The target is a bacterial response regulatory domain-containing protein, with this sequence: MEKILAIDDEEDILNLIRDILSAEGFEVETSLSAEYGITLLERYSPDLILLDLMLPGMDGWEFLRIIKSDDRFKDVPVILLTCRGELRDKVLGLESGAADYITKPFTPDGLIQRIRTLLKEKEDGQNR

The starting binder is a nanobody, numbered sequentially along its chain: EVQLVESGGGLVQAGGSLRLSCVASGISSDINNMAWYRQPPGNERDWVATITSLGAYYADSVKGRFTVSRDNAKNTLYLQMNSLEPEDTATYYCWDIYRQIWGQGTLVTVSS

The two are predicted to dock like this:
Amino acid sequence: MEKILAIDDEEDILNLIRDILSAEGFEVETSLSAEYGITLLERYSPDLILLDLMLPGMDGWEFLRIIKSDDRFKDVPVILLTCRGELRDKVLGLESGAADYITKPFTPDGLIQRIRTLLKEKEDGQNR
Amino acid sequence: EVQLVESGGGLVQAGGSLRLSCVASGISSDINNMAWYRQPPGNERDWVATITSLGAYYADSVKGRFTVSRDNAKNTLYLQMNSLEPEDTATYYCWDIYRQIWGQGTLVTVSS
Repeated sequence: MEKILAIDDEEDILNLIRDILSAEGFEVETSLSAEYGITLLERYSPDLILLDLMLPGMDGWEFLRIIKSDDRFKDVPVILLTCRGELRDKVLGLESGAADYITKPFTPDGLIQRIRTLLKEKEDGQNR
Repeated sequence: EVQLVESGGGLVQAGGSLRLSCVASGISSDINNMAWYRQPPGNERDWVATITSLGAYYADSVKGRFTVSRDNAKNTLYLQMNSLEPEDTATYYCWDIYRQIWGQGTLVTVSS
């Protein structure tokens, strides 16, 4: 069972993500903040992270930098969630090591397809 | 009734150093997941540093100058602040991530 961590400060978004992905057979943990999300990584080993960029406190950019600079987590694909598909945001996300972007609002099928594509790529690349 | 009390703030010249303390009382377990924030005059609180069992993490504006640490025996969180700049002037707060409890703050003023 593939494991997803979703970080977003909007509880309704996290509930929607959990509903969509649990129906598809994913194990989902959610966090309302980047700081709490870091504490979860002590005991929860996600196969993929969904990360909102606009978080209070430690924002999504700082979280992404932390994850990608740490050998324990740098290989976990991160999909950024954004309210608008600004071209500059997408370019900066790619330079920071994000694997993909999803604009809000998203469709269930769109979310599922992006996740399965990245998890398939990770599985195919397991030969180093 | 968990309480967090910060201390160690004060007036310091630019380039100077201060060490802040945050003492936790009324807890039954260690202070494992803590953060420092600061609120410059007239502004919102900004994240400064976080310490967890996985490591210590810093905002870009303080990286290399500030160090967060803790003493489990004393239930005390520290923030060592070096090479202080006037832009570091703020009220500094400690924050317990799990319990969502703020301290009352300690004022740091960095004069040019």

Nothing here has been tested at the bench, and all structures and effects on binding are computed predictions.

What does N33->T do in the nanobody's CDR1 loop?

Result: The variant scores far below the starting design, which remains the template, the best design so far and the base for each new replacement. The binder's N33 rests against T39 on a target helix, whereas with threonine the model cannot place the nanobody reliably. Threonine is also polar, but it is shorter and branches next to the backbone, so the site may depend on asparagine's particular shape.

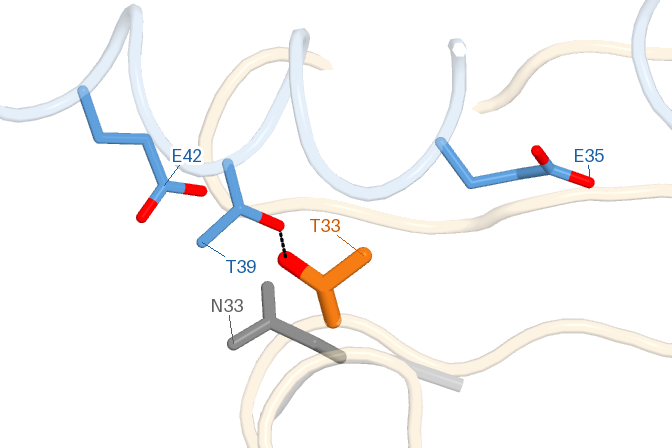
N33->T near target residues E35, T39 and E42, with the old side chain in gray, the new one in orange and the target's residues in blue. Here and below, any dashes link polar atoms that lie close in one sampled model; a bond that most other predictions lack is treated as absent in the text.

How does Y57->V fare in CDR2?

Result: The calculation strongly disfavors it. The binder's Y57 lies against the target's I38 and I66, hydrophobic residues on separate helices that suit a broad aromatic ring. Valine gives no dependable docking, perhaps because it cannot cover the same surface.

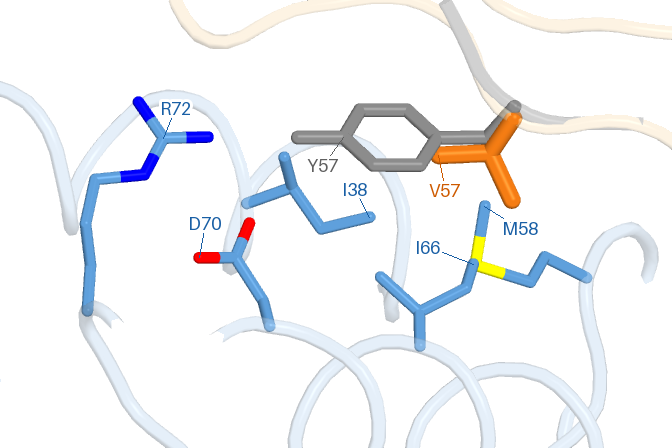
Y57->V laid onto the earlier design's pose, with target residues I38, M58, I66, D70 and R72.

What happens with N33->L in CDR1?

Result: This replacement is predicted to diminish binding sharply. The contact with the target's T39 gives way to an uncertain pose. Leucine is close to asparagine in size and branching but cannot form side-chain hydrogen bonds, which suggests that the amide's polarity matters along with its shape.

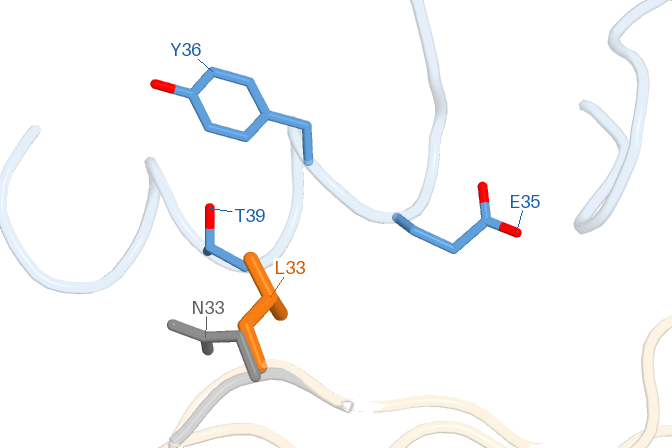
N33->L laid onto the earlier design's pose, with target residues E35, Y36 and T39.

Where does Y57->M leave the design?

Result: It ranks far worse than the template. Methionine is long, flexible and hydrophobic, so in principle it could reach the target's I38 and I66 as tyrosine does. Yet no reliable complex emerges, hinting that a greasy chain is a poor substitute for a flat, rigid ring here.

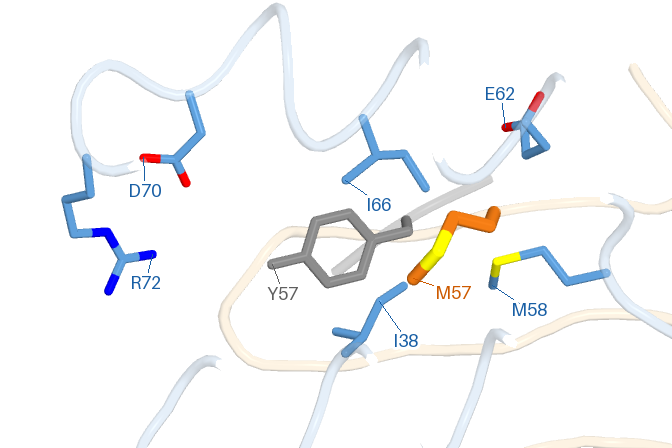
Y57->M among target residues I38, M58, E62, I66, D70 and R72.

What is the effect of S53->G in CDR2?

Result: The variant comes out ahead in the prediction and becomes the template. Serine donates a hydrogen bond to the target's E42, and glycine keeps a link to that residue through its backbone. The binder also gains backbone hydrogen bonds from L54 to the target's E42 and from Y58 to the target's R65. A glutamate is a good partner for backbone NH groups, and removing the serine hydroxyl may let the loop engage it more directly.

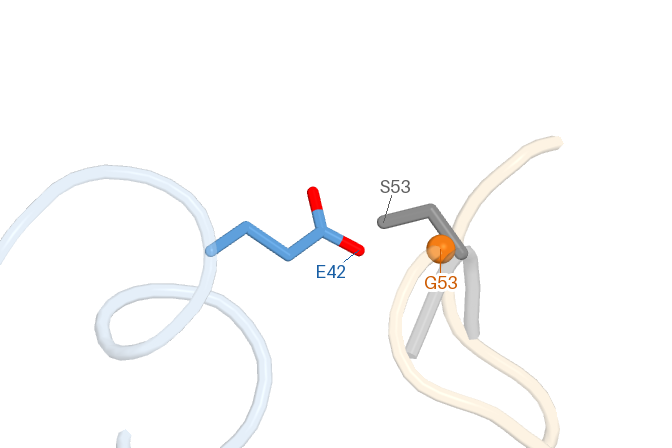
S53->G beside the target's E42.

How does the design respond to W95->Y, at the base of CDR3?

Result: The ranking is essentially unchanged, and the template keeps W95. Neither aromatic side chain makes a steady contact with the target in this comparison. The backbone hydrogen bond between the binder's L54 and the target's E42 disappears at no evident cost, so it may count for little.

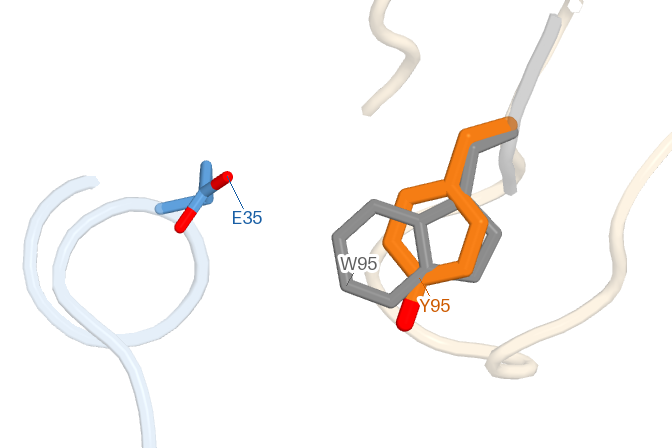
W95->Y near the target's E35.

What comes of Y57->L in CDR2?

Result: Leucine scores far below tyrosine. It would seem a natural partner for the target's I38 and I66, but the model no longer settles on a binding position. With valine and methionine faring similarly, hydrophobicity alone appears insufficient. Tyrosine's ring, its hydroxyl or both may be needed.

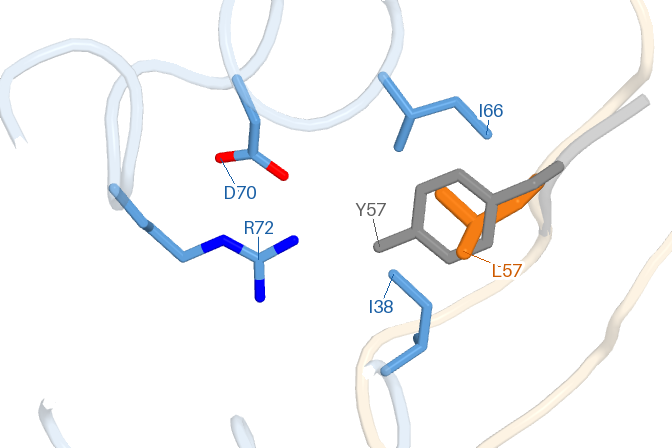
Y57->L with target residues I38, I66, D70 and R72.

And L54->D, in the same loop?

Result: Predicted binding is greatly diminished. The binder's L54 nestles among the target's I38, L41, E42, R72 and F73, while its backbone hydrogen bonds to E42 and R72. With aspartate, the pose becomes unreliable. The likely reason is that a carboxylate is costly to bury in this largely hydrophobic pocket and may be repelled by E42, despite the positive R72 nearby.

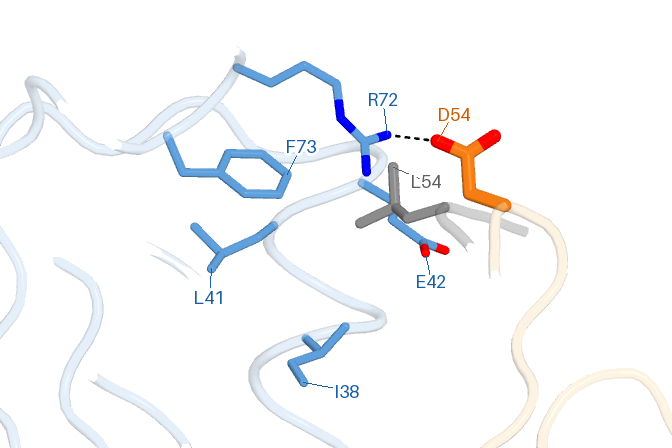
L54->D among target residues I38, L41, E42, R72 and F73.

What does T52->A change in CDR2?

Result: The variant falls far behind in the prediction. The binder's T52 touches the target's I38, the same residue that L54 and Y57 lean on. Alanine lacks threonine's hydroxyl and branching methyl group, and leaves the docking uncertain. The cost could come from lost contact with I38, weaker support for the loop, or both.

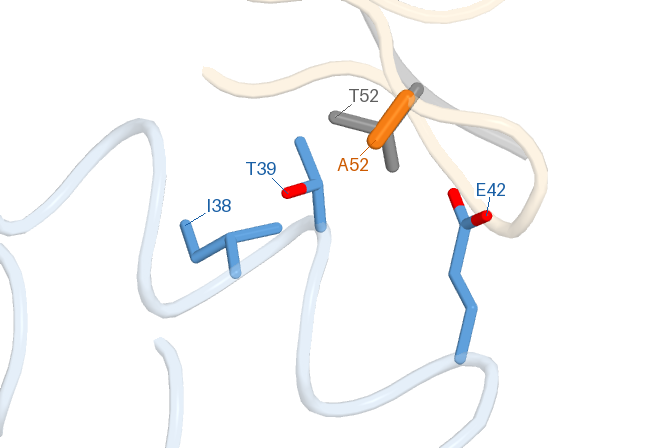
T52->A near target residues I38, T39 and E42.

How does A56->T, also in CDR2, compare?

Result: The calculation favors it, so T56 joins G53 in the template. Neither alanine nor threonine has a steady contact with the target. The binder even loses the backbone hydrogen bonds from L54 to the target's E42 and from Y58 to the target's R65, further evidence that they are dispensable. The contacts do not explain the gain, though an effect on loop shape is possible.

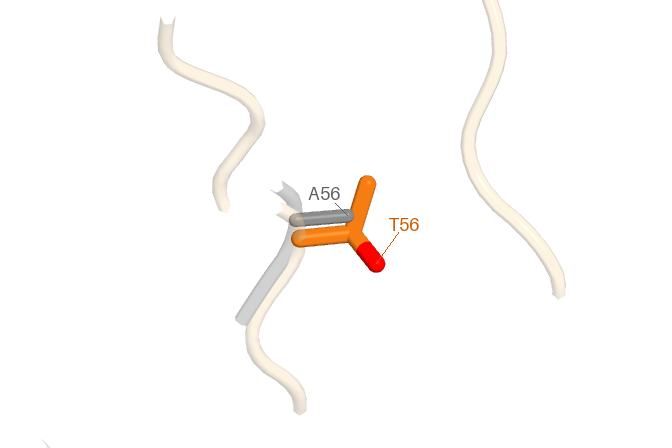
A56->T, with no target residue close enough to be drawn.

What follows from T50->G at the start of CDR2?

Result: It ranks far worse than the template. The binder's T50 only grazes the target's E35 and M58, and glycine makes no steady contact. The binder's W95, which in this template rests on E35, loses that contact, while its Y98 gains a hydrogen bond to the target's R43. So large a penalty suggests that threonine does structural work, perhaps filling space or stiffening the strand that leads into the loop.

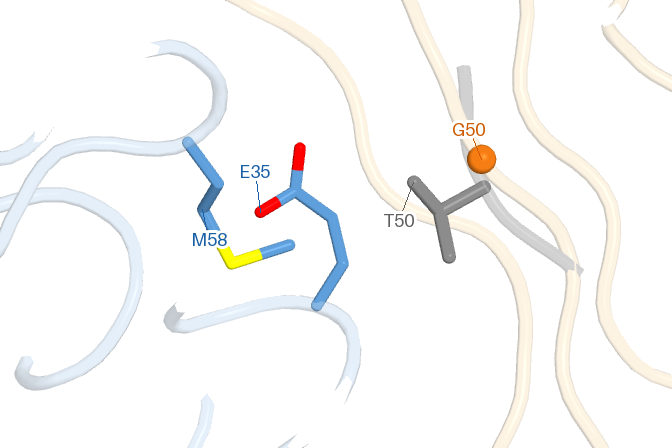
T50->G near the target's E35 and M58.

What does N33->L do now that the template carries G53 and T56?

Result: Again, the calculation heavily disfavors it. Asparagine still sits against the target's T39, and leucine again leaves the nanobody without a trustworthy placement. The CDR2 replacements do not appear to relax the preference at this CDR1 position.

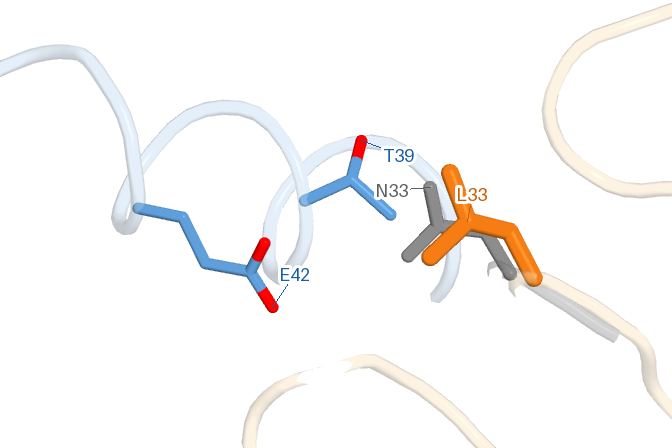
N33->L near the target's T39 and E42.

How does Q100->D in CDR3 play out?

Result: This replacement is predicted to boost binding, and the template takes it up alongside G53 and T56. It swaps a neutral amide for a shorter, negatively charged side chain, but neither makes steady contact with the target. Longer-range electrostatics or a change in CDR3 conformation might contribute, though the contacts offer no explanation.

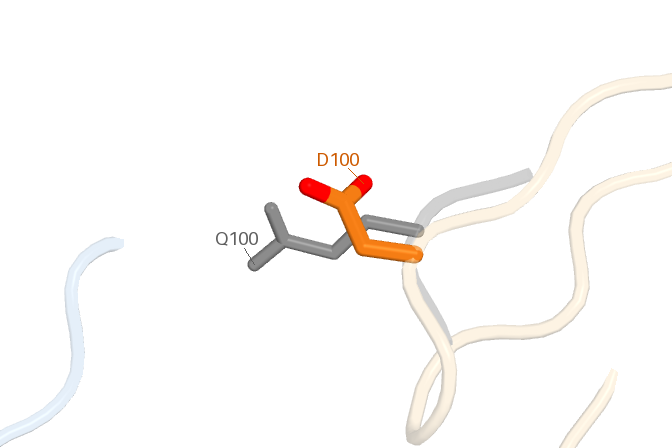
Q100->D, which has no target residue near enough to be drawn.

What about N33->T on the template with G53, T56 and D100?

Result: The variant scores far below the template. As in the starting design, trading away the asparagine that meets the target's T39 leaves the complex poorly defined. Threonine offers polarity and leucine a similar outline, but the site seems to call for both at once.

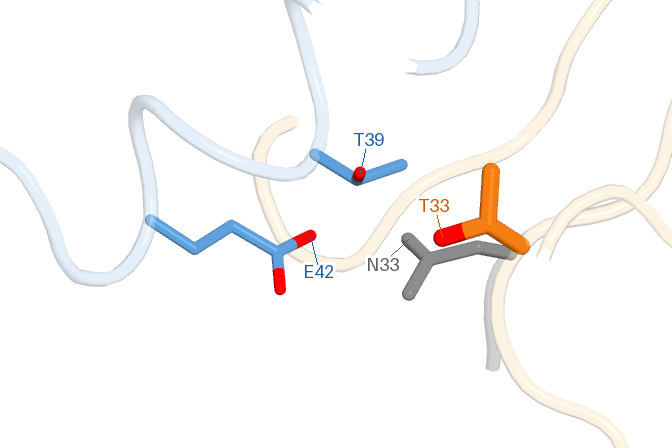
N33->T beside the target's T39 and E42.

What difference does G53->A make in CDR2?

Result: The two designs come out about level, and glycine stays. Alanine preserves the backbone hydrogen bond to the target's E42 and also rests against that residue. There is evidently room for a methyl group, so the earlier gain from replacing serine probably does not depend on glycine's unusual flexibility.

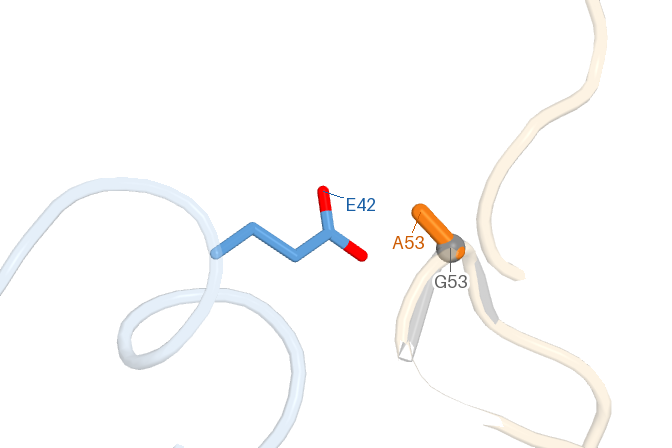
G53->A next to the target's E42.

How is the design affected by Y57->K in CDR2?

Result: Lysine is strongly disfavored in the prediction. It keeps tyrosine's contact with the target's I66 but loses I38. The binder's L54 also gives up its contact with the target's E42 and its backbone hydrogen bond to the target's R72. The binder's D60 moves away from the target's like-charged E62, but any relief is not enough. Together with the other replacements here, this suggests that tyrosine spans both isoleucines and helps hold CDR2 in place.

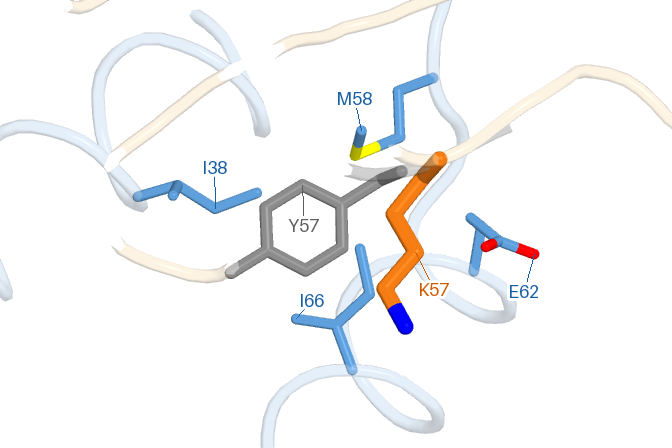
Y57->K with target residues I38, M58, E62 and I66.

What happens with G53->R in CDR2?

Result: It ranks about the same as the template, which again keeps glycine. Arginine retains the backbone hydrogen bond to the target's E42 and lies against that residue, but no salt bridge appears despite their opposite charges. That glycine, alanine and arginine perform alike points to the backbone as the working part of this position.

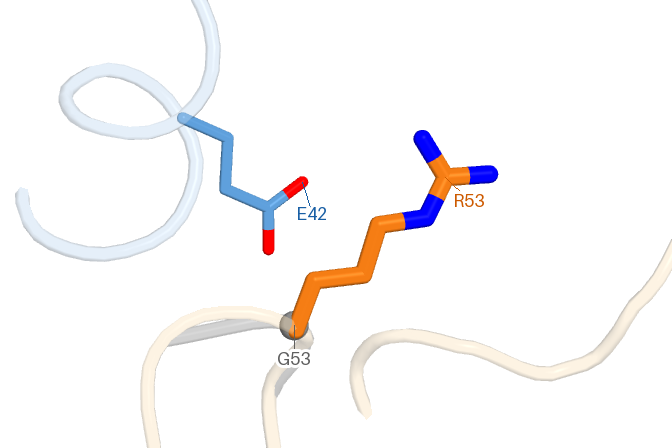
G53->R beside the target's E42.

Where does L54->E in CDR2 land?

Result: It comes out far behind in the prediction. Glutamate touches only the target's E42, losing leucine's contacts with I38, L41, R72 and F73 and the backbone hydrogen bond to R72. The rest of the interface shifts too. The binder's T52 leaves the target's I38 to touch and hydrogen bond with E42, and the binder's G53 loses its own bond to E42. Farther off, the binder's W47 picks up the target's I66, while its I97 loses the target's T39. As with aspartate, the pocket appears unable to accommodate a negative charge.

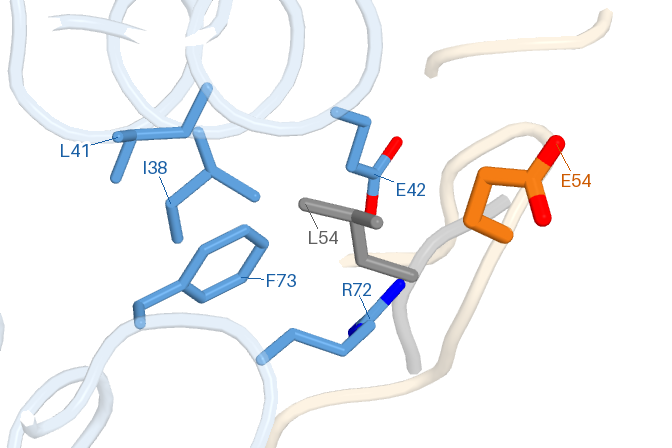
L54->E with target residues I38, L41, E42, R72 and F73.

The best design overall carries S53->G + A56->T + Q100->D. It ranks far better than the starting nanobody, and its interface is predicted with confidence.

Its sequence is: EVQLVESGGGLVQAGGSLRLSCVASGISSDINNMAWYRQPPGNERDWVATITGLGTYYADSVKGRFTVSRDNAKNTLYLQMNSLEPEDTATYYCWDIYRDIWGQGTLVTVSS

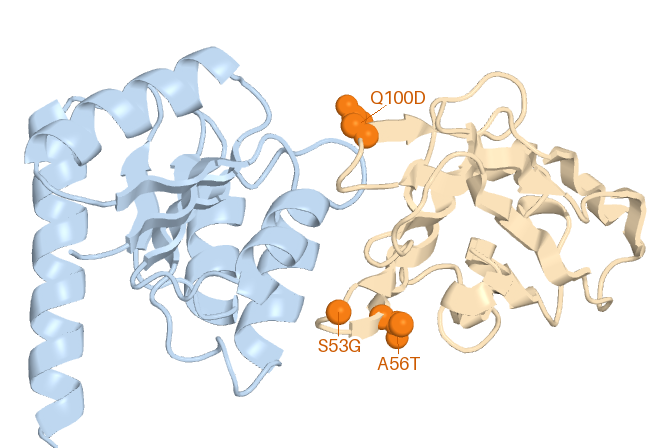
The final complex, with the target in pale blue, the binder in pale orange and the side chains that differ from the start as orange spheres.

For this target, the predictions favor a binder whose CDR2 covers the hydrophobic surface around the target's I38. That means leucine at binder position 54 for the pocket lined by I38, L41 and F73, tyrosine at 57 across I38 and I66, and threonines at 52 and 50 against I38 and M58, respectively. Backbone hydrogen bonds from binder positions 53 and 54 reach the target's E42 and R72. Glycine, alanine and arginine serve about equally at 53, while CDR1 prefers asparagine at 33 against the target's T39. The binder's T56 and D100 are favored without any steady target contact.

The modelled interface also has the framework's Y37 hydrogen bonding to the target's E35, and its W47 lying on the target's G57, M58 and E62. In CDR3, I97 and Y98 meet the target's Y36, with I97 also reaching E35 and T39. These binder residues are never varied, so their preferences remain open. W95 touches the target's E35 too, though tyrosine does about as well there on an earlier template.

The predictions weigh against acidic side chains at binder position 54, aliphatic residues or lysine at 57, threonine or leucine at 33, and trimming T50 to glycine or T52 to alanine.